A nanobody edited against a proline-centred loop of a fungal L-PSP protein

A proline stands exposed in the middle of a polar loop, with an aspartate just before it and a threonine and an asparagine just after. That loop belongs to an L-PSP endoribonuclease family protein from the fungus Rhizoctonia solani, the target here, and the binder is a nanobody, a single antibody domain of 113 residues. The binding effects described below are computed from predicted structures; none has been measured.

Target sequence: MRISRARLGTLCVPFRCATLLAHSTLMNWWAFQFPCRCFVMNENRIHLKRANLKRPNIFKPPRCLDNIYIHAMSSLQYSADKGQDEVRRQEFHYSQAVIIGDIVKCSGQGGWDQNNNIDPTNDKRQIDLAFDNVDRVLRNVGLRGWEDVYLVRSYHLDLPGTVEYVSEKFKQRIPGHCPLWTCVGVTVLGDPAMRVEIEVEAYRGKQ

Starting nanobody sequence: QVQLQESGGGLVQAGGSLRLSCAASGNIDIDDATGWYRQAPGKEREFVAAIRGVDRLFYADSVKGRFTISRDNAKNTVYLQMNSLKPEDTAVYYCASNQGEYWGQGTQVTVSS

The predicted pose of the binder on its target:
Amino acid sequence: MRISRARLGTLCVPFRCATLLAHSTLMNWWAFQFPCRCFVMNENRIHLKRANLKRPNIFKPPRCLDNIYIHAMSSLQYSADKGQDEVRRQEFHYSQAVIIGDIVKCSGQGGWDQNNNIDPTNDKRQIDLAFDNVDRVLRNVGLRGWEDVYLVRSYHLDLPGTVEYVSEKFKQRIPGHCPLWTCVGVTVLGDPAMRVEIEVEAYRGKQ
Amino acid sequence: QVQLQESGGGLVQAGGSLRLSCAASGNIDIDDATGWYRQAPGKEREFVAAIRGVDRLFYADSVKGRFTISRDNAKNTVYLQMNSLKPEDTAVYYCASNQGEYWGQGTQVTVSS
């Protein structure tokens, strides 16, 4: 759950709202029988990325919905993203990880070093760094690292030339189990220097 | 097999310029990047600049605006024009190709104050 719910704890004054009900045929409106409190919830796109882009944000402000039964959703905890990853949150408005029950989902990790530089000439080095970045992101949210990963998606500009190296990294980093894996070739990634990106899901429910 | 030979290093005063050359013998896959790395004493080797294909150019932030990479396919040679040199640019400069499989022997660049 995004921390944005905490920032929006008081969104509008209490008032009696018009009845709205999903699929009401009488009013063509959704109607609820409760006192209305309007909460402004920002919708954030998990995959929104603005590297190199001057595209407008297609965000529309939320509206107050009278008499709509709104189930309180569990707040999701997103990673704080301090240090090396702070720039991605600040400049591109996305998080490196989110905790959903016992599942941790991570944004794709590229081959950037500790200074966020990407070596465009060496796919194996980018893969090594992407694996290290996955560990770092998972440890930042309290997991052990790769040994907690159960699902991997990898994206390659040169899939035939790099897929075996990724498999060897699994053997080295996850000797205790074999995660699910999908790998695909792509024509472009979010930074022109990127040649590989690794997206994981991890399980934190036991030790 | 590919062999890479760097040339053009030397001693230069701060603010000066040098042009490095990386001549290749053998077939280079132009879809792989060819590029320059540098290593100062006691530091890790770092990426400087690279070219992929005919016109995709990459630069480290520390050299953007001062260094220019280019390629002459007829001579099978990649160039690094280094302008506005700083003492921090002092290092051994290496050329690399084919995913880091082939490396030159290095050429020393020394920038004096």

The proline is Pro120 of the target. Around it lie Asp113, Gln114, Asn115, Asn117, Ile118, Asp119, Thr121 and Asn122, all in loops, followed by a helical stretch with Asp123, Lys124 and Arg125. A second loop brings Pro192, Ala193 and Arg195. The site therefore offers a binder small nonpolar surfaces, many polar groups, and charges of both signs. Nanobody residues are numbered sequentially along the chain. Each design below edits the baseline, meaning the best design so far, and its edits are kept only if computed binding improves. The starting nanobody, which is the first baseline, has no reliably predicted placement on the target, so its contacts cannot be stated.

1. The first design carries R52G+F58N, both in CDR2 of the nanobody. Arg52 is long and positively charged, and Phe58 is a large aromatic residue near the end of the loop. What either touches in the baseline is unresolved. The pair is disfavored by the calculation, and the starting nanobody remains the baseline. Gly52 and Asn58 have no dependable contacts either. One edit removes a charged side chain and the other an aromatic ring, so a loss of interacting surface is a possible reason, but the two effects cannot be separated.

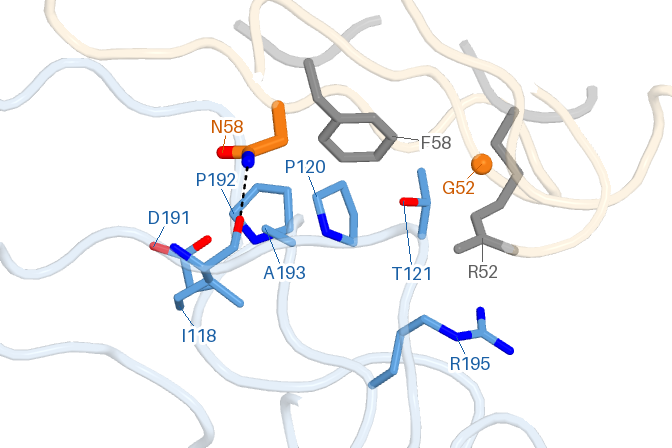
Close-up of R52G+F58N, with the old side chains in gray, the new ones in orange and target residues in blue, including Pro120, Pro192, Ala193 and Arg195. Dashes in these pictures mark polar contacts in a single prediction; the text goes by what most predictions agree on, which may be fewer bonds.

2. The next design changes Arg52 alone, with R52E. This reverses the charge at the same CDR2 position while keeping a fairly long, polar side chain. The contacts of Arg52 are still unresolved. The design comes out behind in the prediction, and the edit is dropped. Glu52 has no reliable placement, so no contact explains the result. The loss of the positive charge may matter, though that is only an inference.

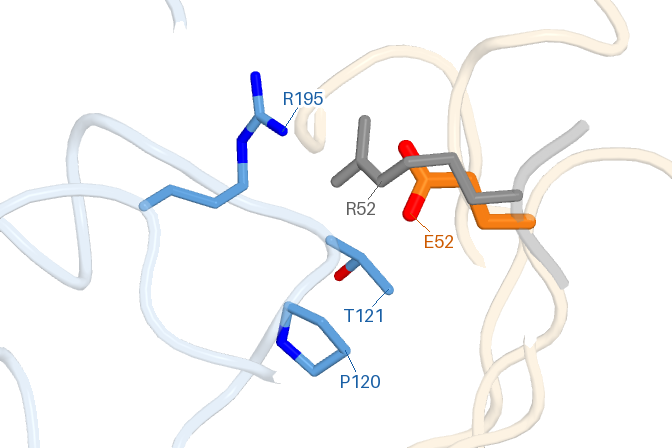
Close-up of R52E with the target residues Pro120, Thr121 and Arg195.

3. Here the edits are I30S+Q99N. Ile30 is a nonpolar CDR1 residue, replaced by a small polar one. Gln99 lies in CDR3, and asparagine keeps its amide on a side chain one carbon shorter. Neither old residue has a contact that can be trusted. Computed binding goes down, and the baseline stays as it is. The new residues are just as poorly resolved, so the contacts give no reason, and the loss cannot be assigned to one edit or the other.

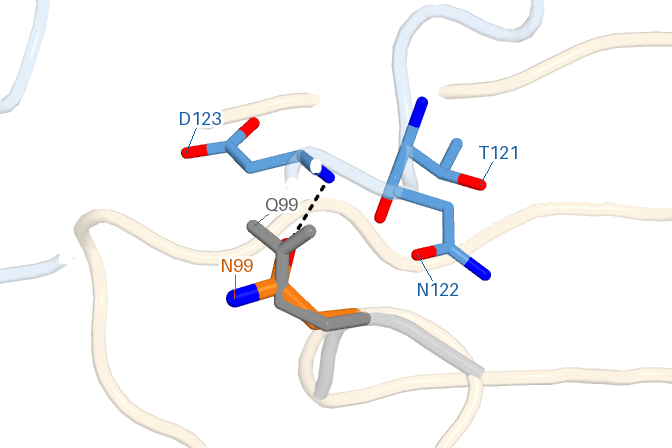
Close-up of Q99N, with the old binder laid onto the new pose and the target residues Thr121, Asn122 and Asp123 shown.

4. Position 52 is edited again, now with R52Y. Tyrosine keeps a sizeable side chain and some polarity but gives up arginine's positive charge for an aromatic ring. The baseline contacts of Arg52 remain unresolved. This design, too, is disfavored by the calculation, and Arg52 stays. Tyr52 has no dependable contact of its own. Glycine, glutamate and tyrosine all lack a positive charge, so its loss could be a common thread, but the first of them was tested only alongside a second edit.

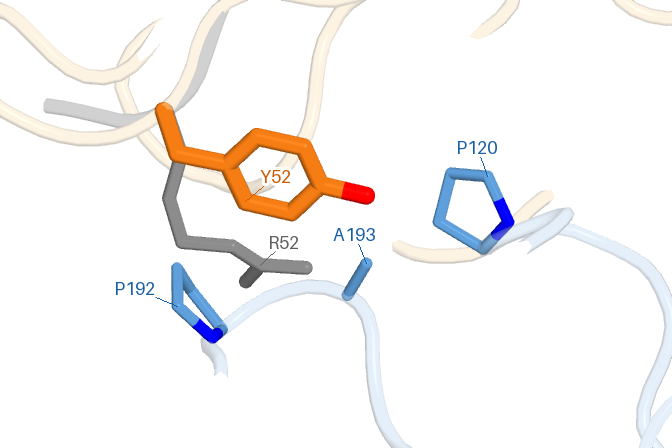
Close-up of R52Y, with the old binder laid onto the new pose and the target residues Pro120, Pro192 and Ala193 shown.

5. This design carries G35S, at the end of CDR1. Glycine has no side chain to offer a partner, and its surroundings in the baseline are not reliably predicted. Serine adds one small hydroxyl group. The edit is strongly favored: computed binding goes up by a wide margin, and Ser35 is carried forward into a new baseline. Ser35 now makes a hydrogen bond to Asp119 of the target. A small polar group beside an acidic residue is a sensible match, and this probably contributes to the gain.

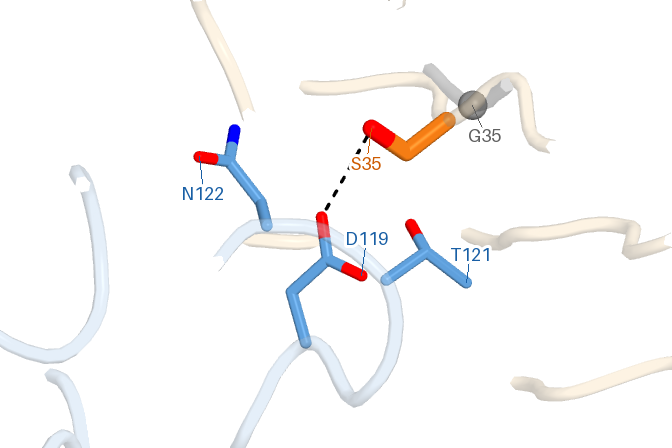
Close-up of G35S, with the old binder laid onto the new pose and the target residues Asp119, Thr121 and Asn122 shown.

6. Next comes A33S, also in CDR1. In the baseline, Ala33 sits against Thr121 of the target. Serine is only slightly larger but brings a hydroxyl group. The design comes out ahead in the prediction, and Ser33 joins Ser35 in the baseline. Ser33 still sits against Thr121, so its own contact hardly changes. Elsewhere, Tyr37 of the nanobody trades a hydrogen bond to Asn122 for one to Arg125, while Phe47 and Ala50 begin to pack against Pro120. Backbone hydrogen bonds from Glu44 to Gln114 and from Arg45 to Arg125 disappear. The added nonpolar packing on the proline may help, although how the edit brings it about is unclear.

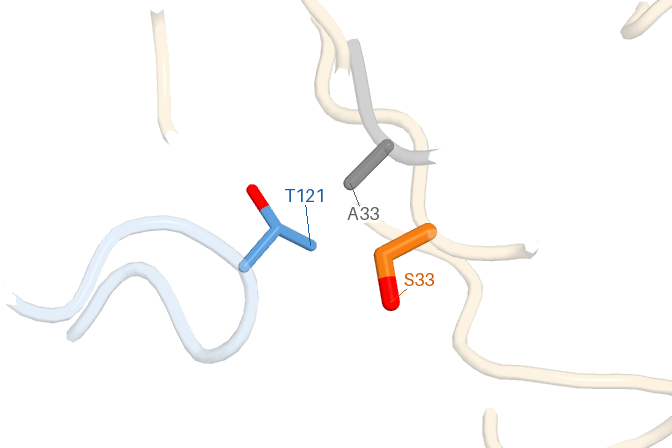
Close-up of A33S with the target residue Thr121.

7. The edit G100M falls in CDR3, where Gly100 makes only slight contact with Asn122 of the target. Methionine places a long, nonpolar side chain where there was none. Computed binding goes down sharply, and Gly100 is retained. Met100 cannot be placed with confidence. The likely reason is size: a bulky side chain may not fit where the baseline has only glycine.

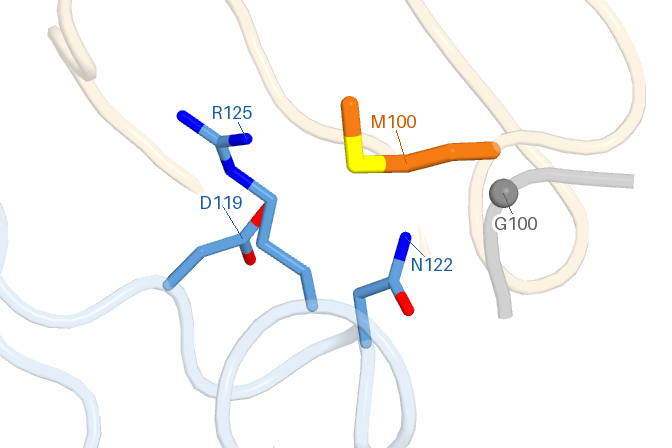
Close-up of G100M with the target residues Asp119, Asn122 and Arg125.

8. With L57T, a nonpolar CDR2 residue becomes a smaller, more polar one. Leu57 has no lasting contact with the target in the baseline. Even so, the edit is heavily disfavored by the calculation, and it is not kept. Thr57 does not reach the target either. The design in fact gains contacts elsewhere: backbone hydrogen bonds from Arg45 to Arg125 and from Phe47 to Asp113, and packing of Ala60 against Asn117. The interface therefore does not explain the loss. Leu57 may instead matter within the nanobody itself, where a nonpolar side chain can support a loop.

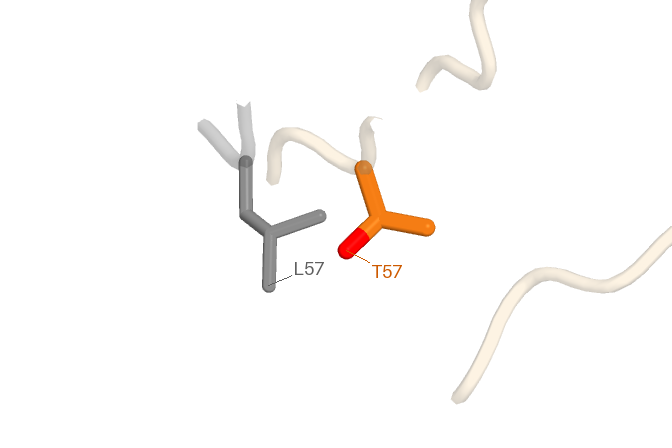
Close-up of L57T, with no target residue close enough to be drawn.

9. This design combines A50L+R56S in CDR2. Ala50 packs against Pro120 of the target, and Arg56 just reaches Pro192. The first edit enlarges a small nonpolar side chain; the second shortens a long charged one to a small polar one. The pair falls far behind in the prediction, and both old residues stay. Neither Leu50 nor Ser56 can be placed reliably. Leucine may be too large for the space next to Pro120, but the change at 56 could also contribute.

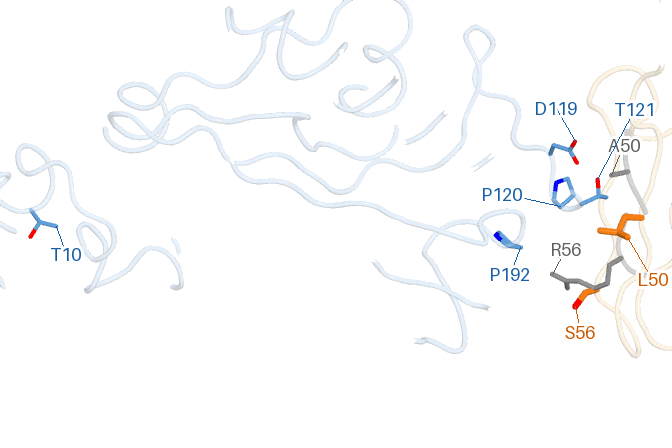
Close-up of A50L+R56S with target residues including Asp119, Pro120, Thr121 and Pro192.

10. D32E is a conservative edit in CDR1: the negative charge stays, and the side chain grows by one carbon. Asp32 has no stable contact with the target in the baseline. The design is nonetheless disfavored by the calculation, and Asp32 remains. Glu32 makes no stable contact either, while Arg56 gains a hydrogen bond from its side chain to the backbone of Pro192. That extra bond does not bring a predicted benefit, and the contacts offer no explanation for the loss.

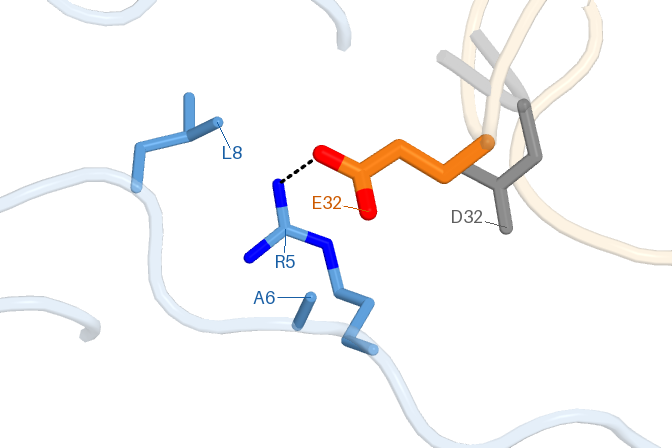
Close-up of D32E, with the old binder laid onto the new pose and the target residues Arg5, Ala6 and Leu8 shown.

11. A50V tests position 50 by itself. Ala50 still packs against Pro120 in the baseline, and valine is nonpolar too, with two more carbons. Computed binding drops by a large amount, so alanine is kept. Val50 has no reliable placement. Since polarity barely changes, the added bulk is the most likely cause, and the space beside the proline seems to be tight.

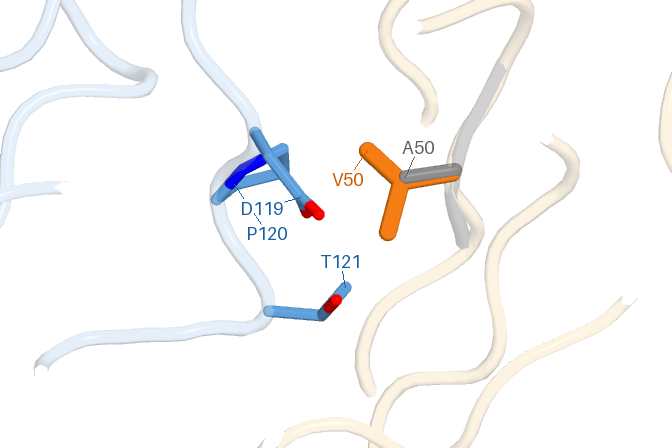
Close-up of A50V, with the variant laid onto the earlier design's pose and the target residues Asp119, Pro120 and Thr121 shown.

12. The edits here are A50S+F58W. Ala50 packs against Pro120, while Phe58 lies across Pro120, Pro192 and Ala193 of the target. Serine is close to alanine in size but polar; tryptophan is aromatic like phenylalanine but larger. The pair comes out far behind in the prediction, and neither edit is carried forward. Ser50 makes a hydrogen bond to Asp119 and packs against Thr121 instead of Pro120. Trp58 keeps Pro120 and adds Thr121, but loses Pro192 and Ala193. Around them, the hydrogen bond of Tyr37 moves from Arg125 to Asn122, Arg45 and Phe47 gain backbone hydrogen bonds to Arg125 and Asp113, and both Phe47 and Arg52 lose their packing on Pro120. The loss of nonpolar packing around the prolines may outweigh the new polar contacts, though the two edits cannot be judged separately.

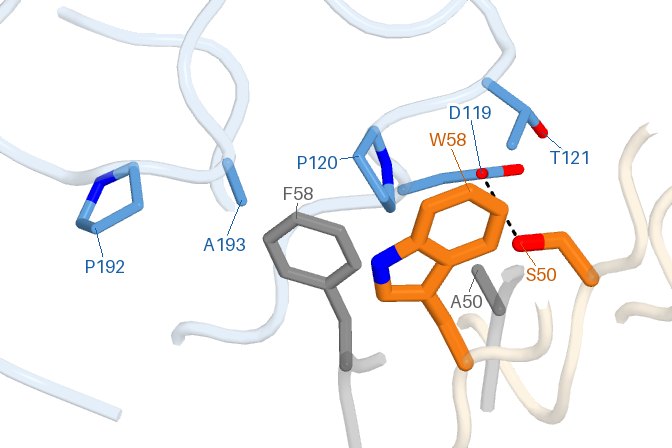
Close-up of A50S+F58W with the target residues Asp119, Pro120, Thr121, Pro192 and Ala193.

13. This design joins S33G in CDR1 to R56E in CDR2. Ser33 packs against Thr121 of the target, and Arg56 lightly meets Pro192. Glycine removes the first side chain, and glutamate reverses the charge of the second. The pair is favored by the calculation, and Gly33 and Glu56 enter the baseline beside Ser35. Yet the visible contacts become fewer: Gly33 only grazes Thr121, Glu56 has no lasting partner, Phe47 no longer packs against Asn117, and Arg52 loses its packing on Pro120. The contacts do not account for the predicted gain, and nothing shows which edit supplies it.

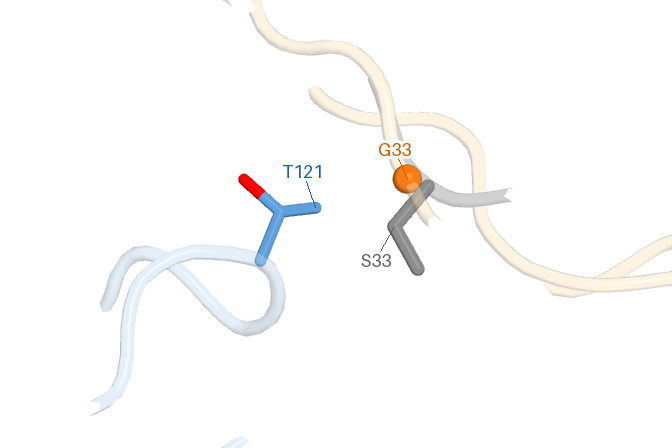
Close-up of S33G with the target residue Thr121.

14. S35N returns to the end of CDR1. In the current baseline, Ser35 makes light contact with Asp119 and Thr121. Asparagine is also polar and uncharged, but larger. The edit is strongly disfavored by the calculation, and Ser35 stays. Asn35 actually forms hydrogen bonds to both Asp119 and Thr121, so a better-looking set of contacts accompanies much weaker predicted binding. The extra size is the likely problem, whatever the new hydrogen bonds contribute.

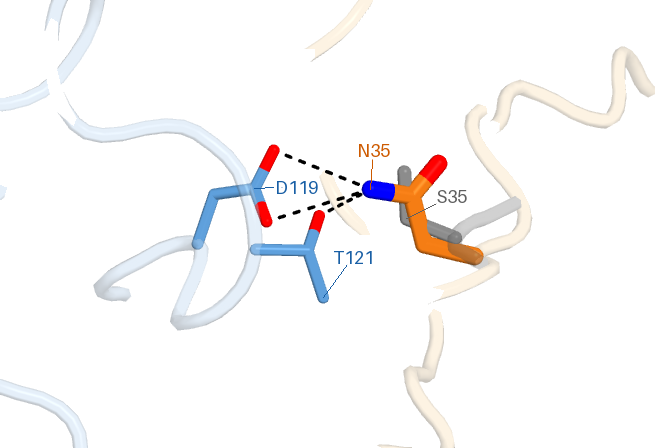
Close-up of S35N with the target residues Asp119 and Thr121.

15. The same residue is now edited with S35D. The starting point is unchanged, with Ser35 lightly touching Asp119 and Thr121. Aspartate is about as large as asparagine but carries a negative charge. Computed binding goes down steeply, and the edit is discarded. Asp35 has no trustworthy placement. A second negative charge near Asp119 of the target would be expected to repel it, in addition to any penalty for size.

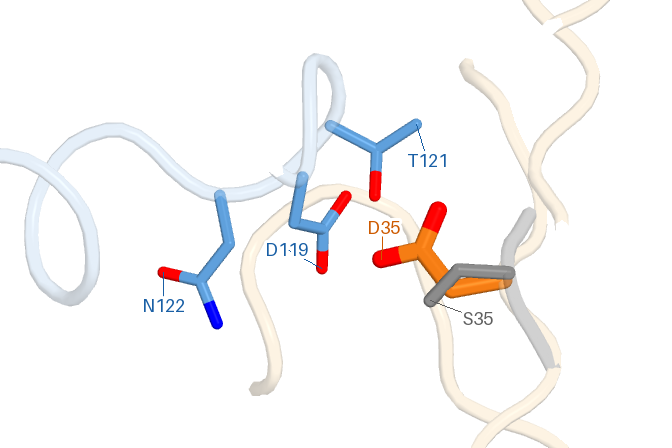
Close-up of S35D, with the variant laid onto the earlier design's pose and the target residues Asp119, Thr121 and Asn122 shown.

16. G100N puts a medium-sized polar side chain into CDR3, where Gly100 just touches Asn122 of the target. On paper, an amide beside another amide looks compatible. The design comes out behind in the prediction, and glycine is kept once more. Asn100 does pack against Asn122, so it gains contact without a predicted gain in binding. As with methionine, the likely reason is that this position has little room for a side chain.

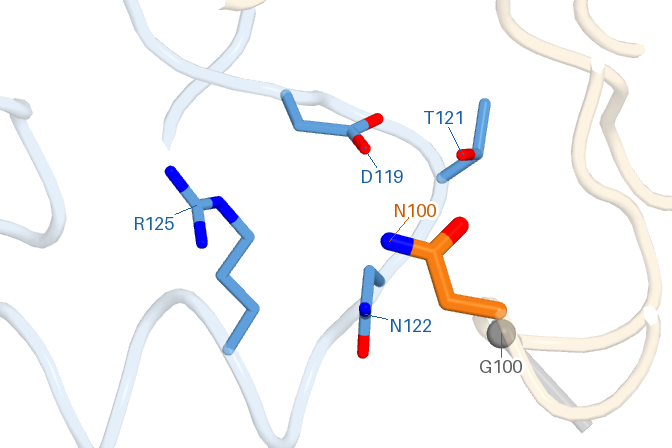
Close-up of G100N with the target residues Asp119, Thr121, Asn122 and Arg125.

17. The edits I51L+F58L both fall in CDR2. Ile51 lightly touches Thr121, and Phe58 packs against Pro120, Pro192 and Ala193. The first edit only changes the shape of a nonpolar side chain, while the second replaces an aromatic ring with a smaller nonpolar group. Together they are heavily disfavored by the calculation, and the baseline does not change. Leu51 touches Thr121 much as before. Leu58 keeps Pro120 and Ala193 but loses Pro192, while Phe47 gains packing against Asn117. The lost aromatic surface at 58 is a plausible cause, but a contribution from position 51 cannot be excluded.

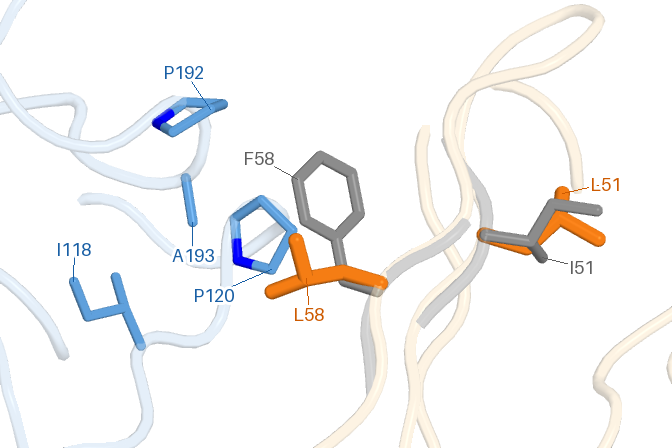
Close-up of I51L+F58L with the target residues Ile118, Pro120, Pro192 and Ala193.

18. S35G+L57T takes position 35 back to its original glycine and places threonine at 57 again. Ser35 lightly touches Asp119 and Thr121, and Leu57 has no lasting target contact. Computed binding goes down, and both edits are rejected. Neither Gly35 nor Thr57 makes a stable contact. Tyr37 moves its hydrogen bond from Arg125 to Thr121 and no longer packs against Arg125. Losing the small hydroxyl group at 35 may contribute, but the change at 57 is mixed in with it.

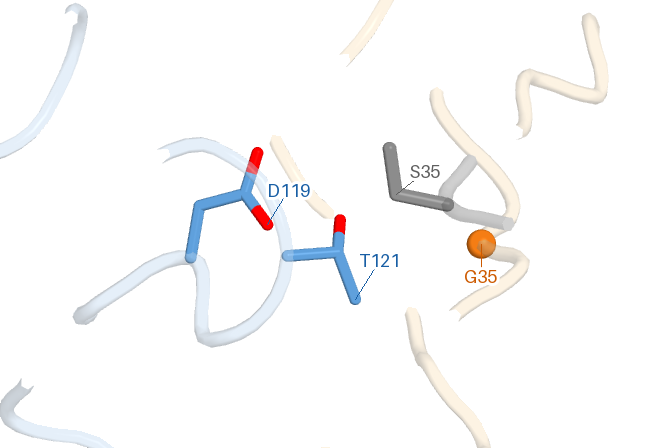
Close-up of S35G with the target residues Asp119 and Thr121.

The best design overall is therefore the thirteenth, which differs from the starting nanobody by A33G+G35S+R56E. Its computed binding is far better than that of the start, and its interface is confidently predicted.

Final nanobody sequence: QVQLQESGGGLVQAGGSLRLSCAASGNIDIDDGTSWYRQAPGKEREFVAAIRGVDELFYADSVKGRFTISRDNAKNTVYLQMNSLKPEDTAVYYCASNQGEYWGQGTQVTVSS

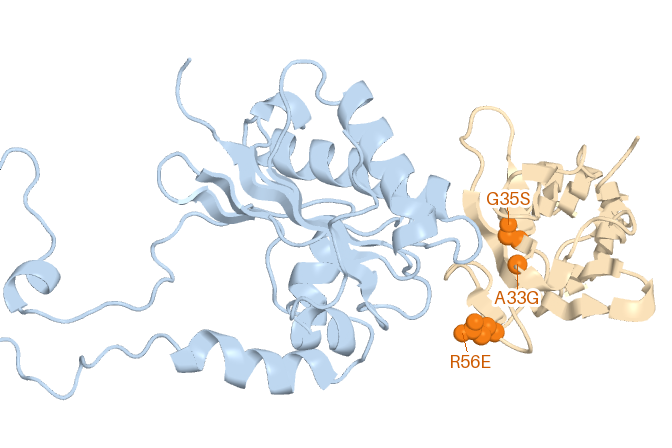
The whole final complex, with the target in pale blue, the binder in pale orange and the side chains that differ from the start as orange spheres.

What this target wants, as far as the predictions show, is a snug nonpolar fit around Pro120 with polar contacts on either side. Phe58 packs against Pro120, Pro192 and Ala193, and the predictions favor keeping a phenylalanine there. Asparagine, tryptophan and leucine all accompany losses, though always with a second edit. Phe47 adds packing on Asp119 and Pro120. Ala50 also sits against Pro120 and should stay small and nonpolar: valine alone is strongly disfavored, and the designs with leucine or serine also fall behind, each with another edit present.

Position 35 favors serine, which is small, polar and uncharged. Glycine offers no side chain, and asparagine and aspartate are both strongly disfavored. Position 100 favors glycine over either larger residue tried. Arg52 is also best kept. In the final model its side chain makes a hydrogen bond to the backbone of Pro120, even though it lies close to the like-charged Arg195 of the target. Leu57 deserves caution despite having no lasting target contact, since threonine there is strongly disfavored on its own.

The remaining polar contacts come from residues that were mostly left alone. Tyr37 forms hydrogen bonds to Asp119 and Arg125 and packs against both, Glu46 forms a hydrogen bond to Asn115, and the backbone of Asp61 forms one to Asn117. Gln99 reaches the backbone of Thr121 and Asp123 and packs against Asn122 and Asp123. Its shortening to asparagine was tried only with a second edit, so its own importance is unsettled. Glycine at 33 and glutamate at 56 are favored as a pair, for reasons the contacts do not reveal.

What to avoid is extra bulk at 35, 50 and 100, and a negative charge at 35 beside Asp119. More contacts are not a reliable guide either: Asn35 and Asn100 both gain them, and both lose predicted binding.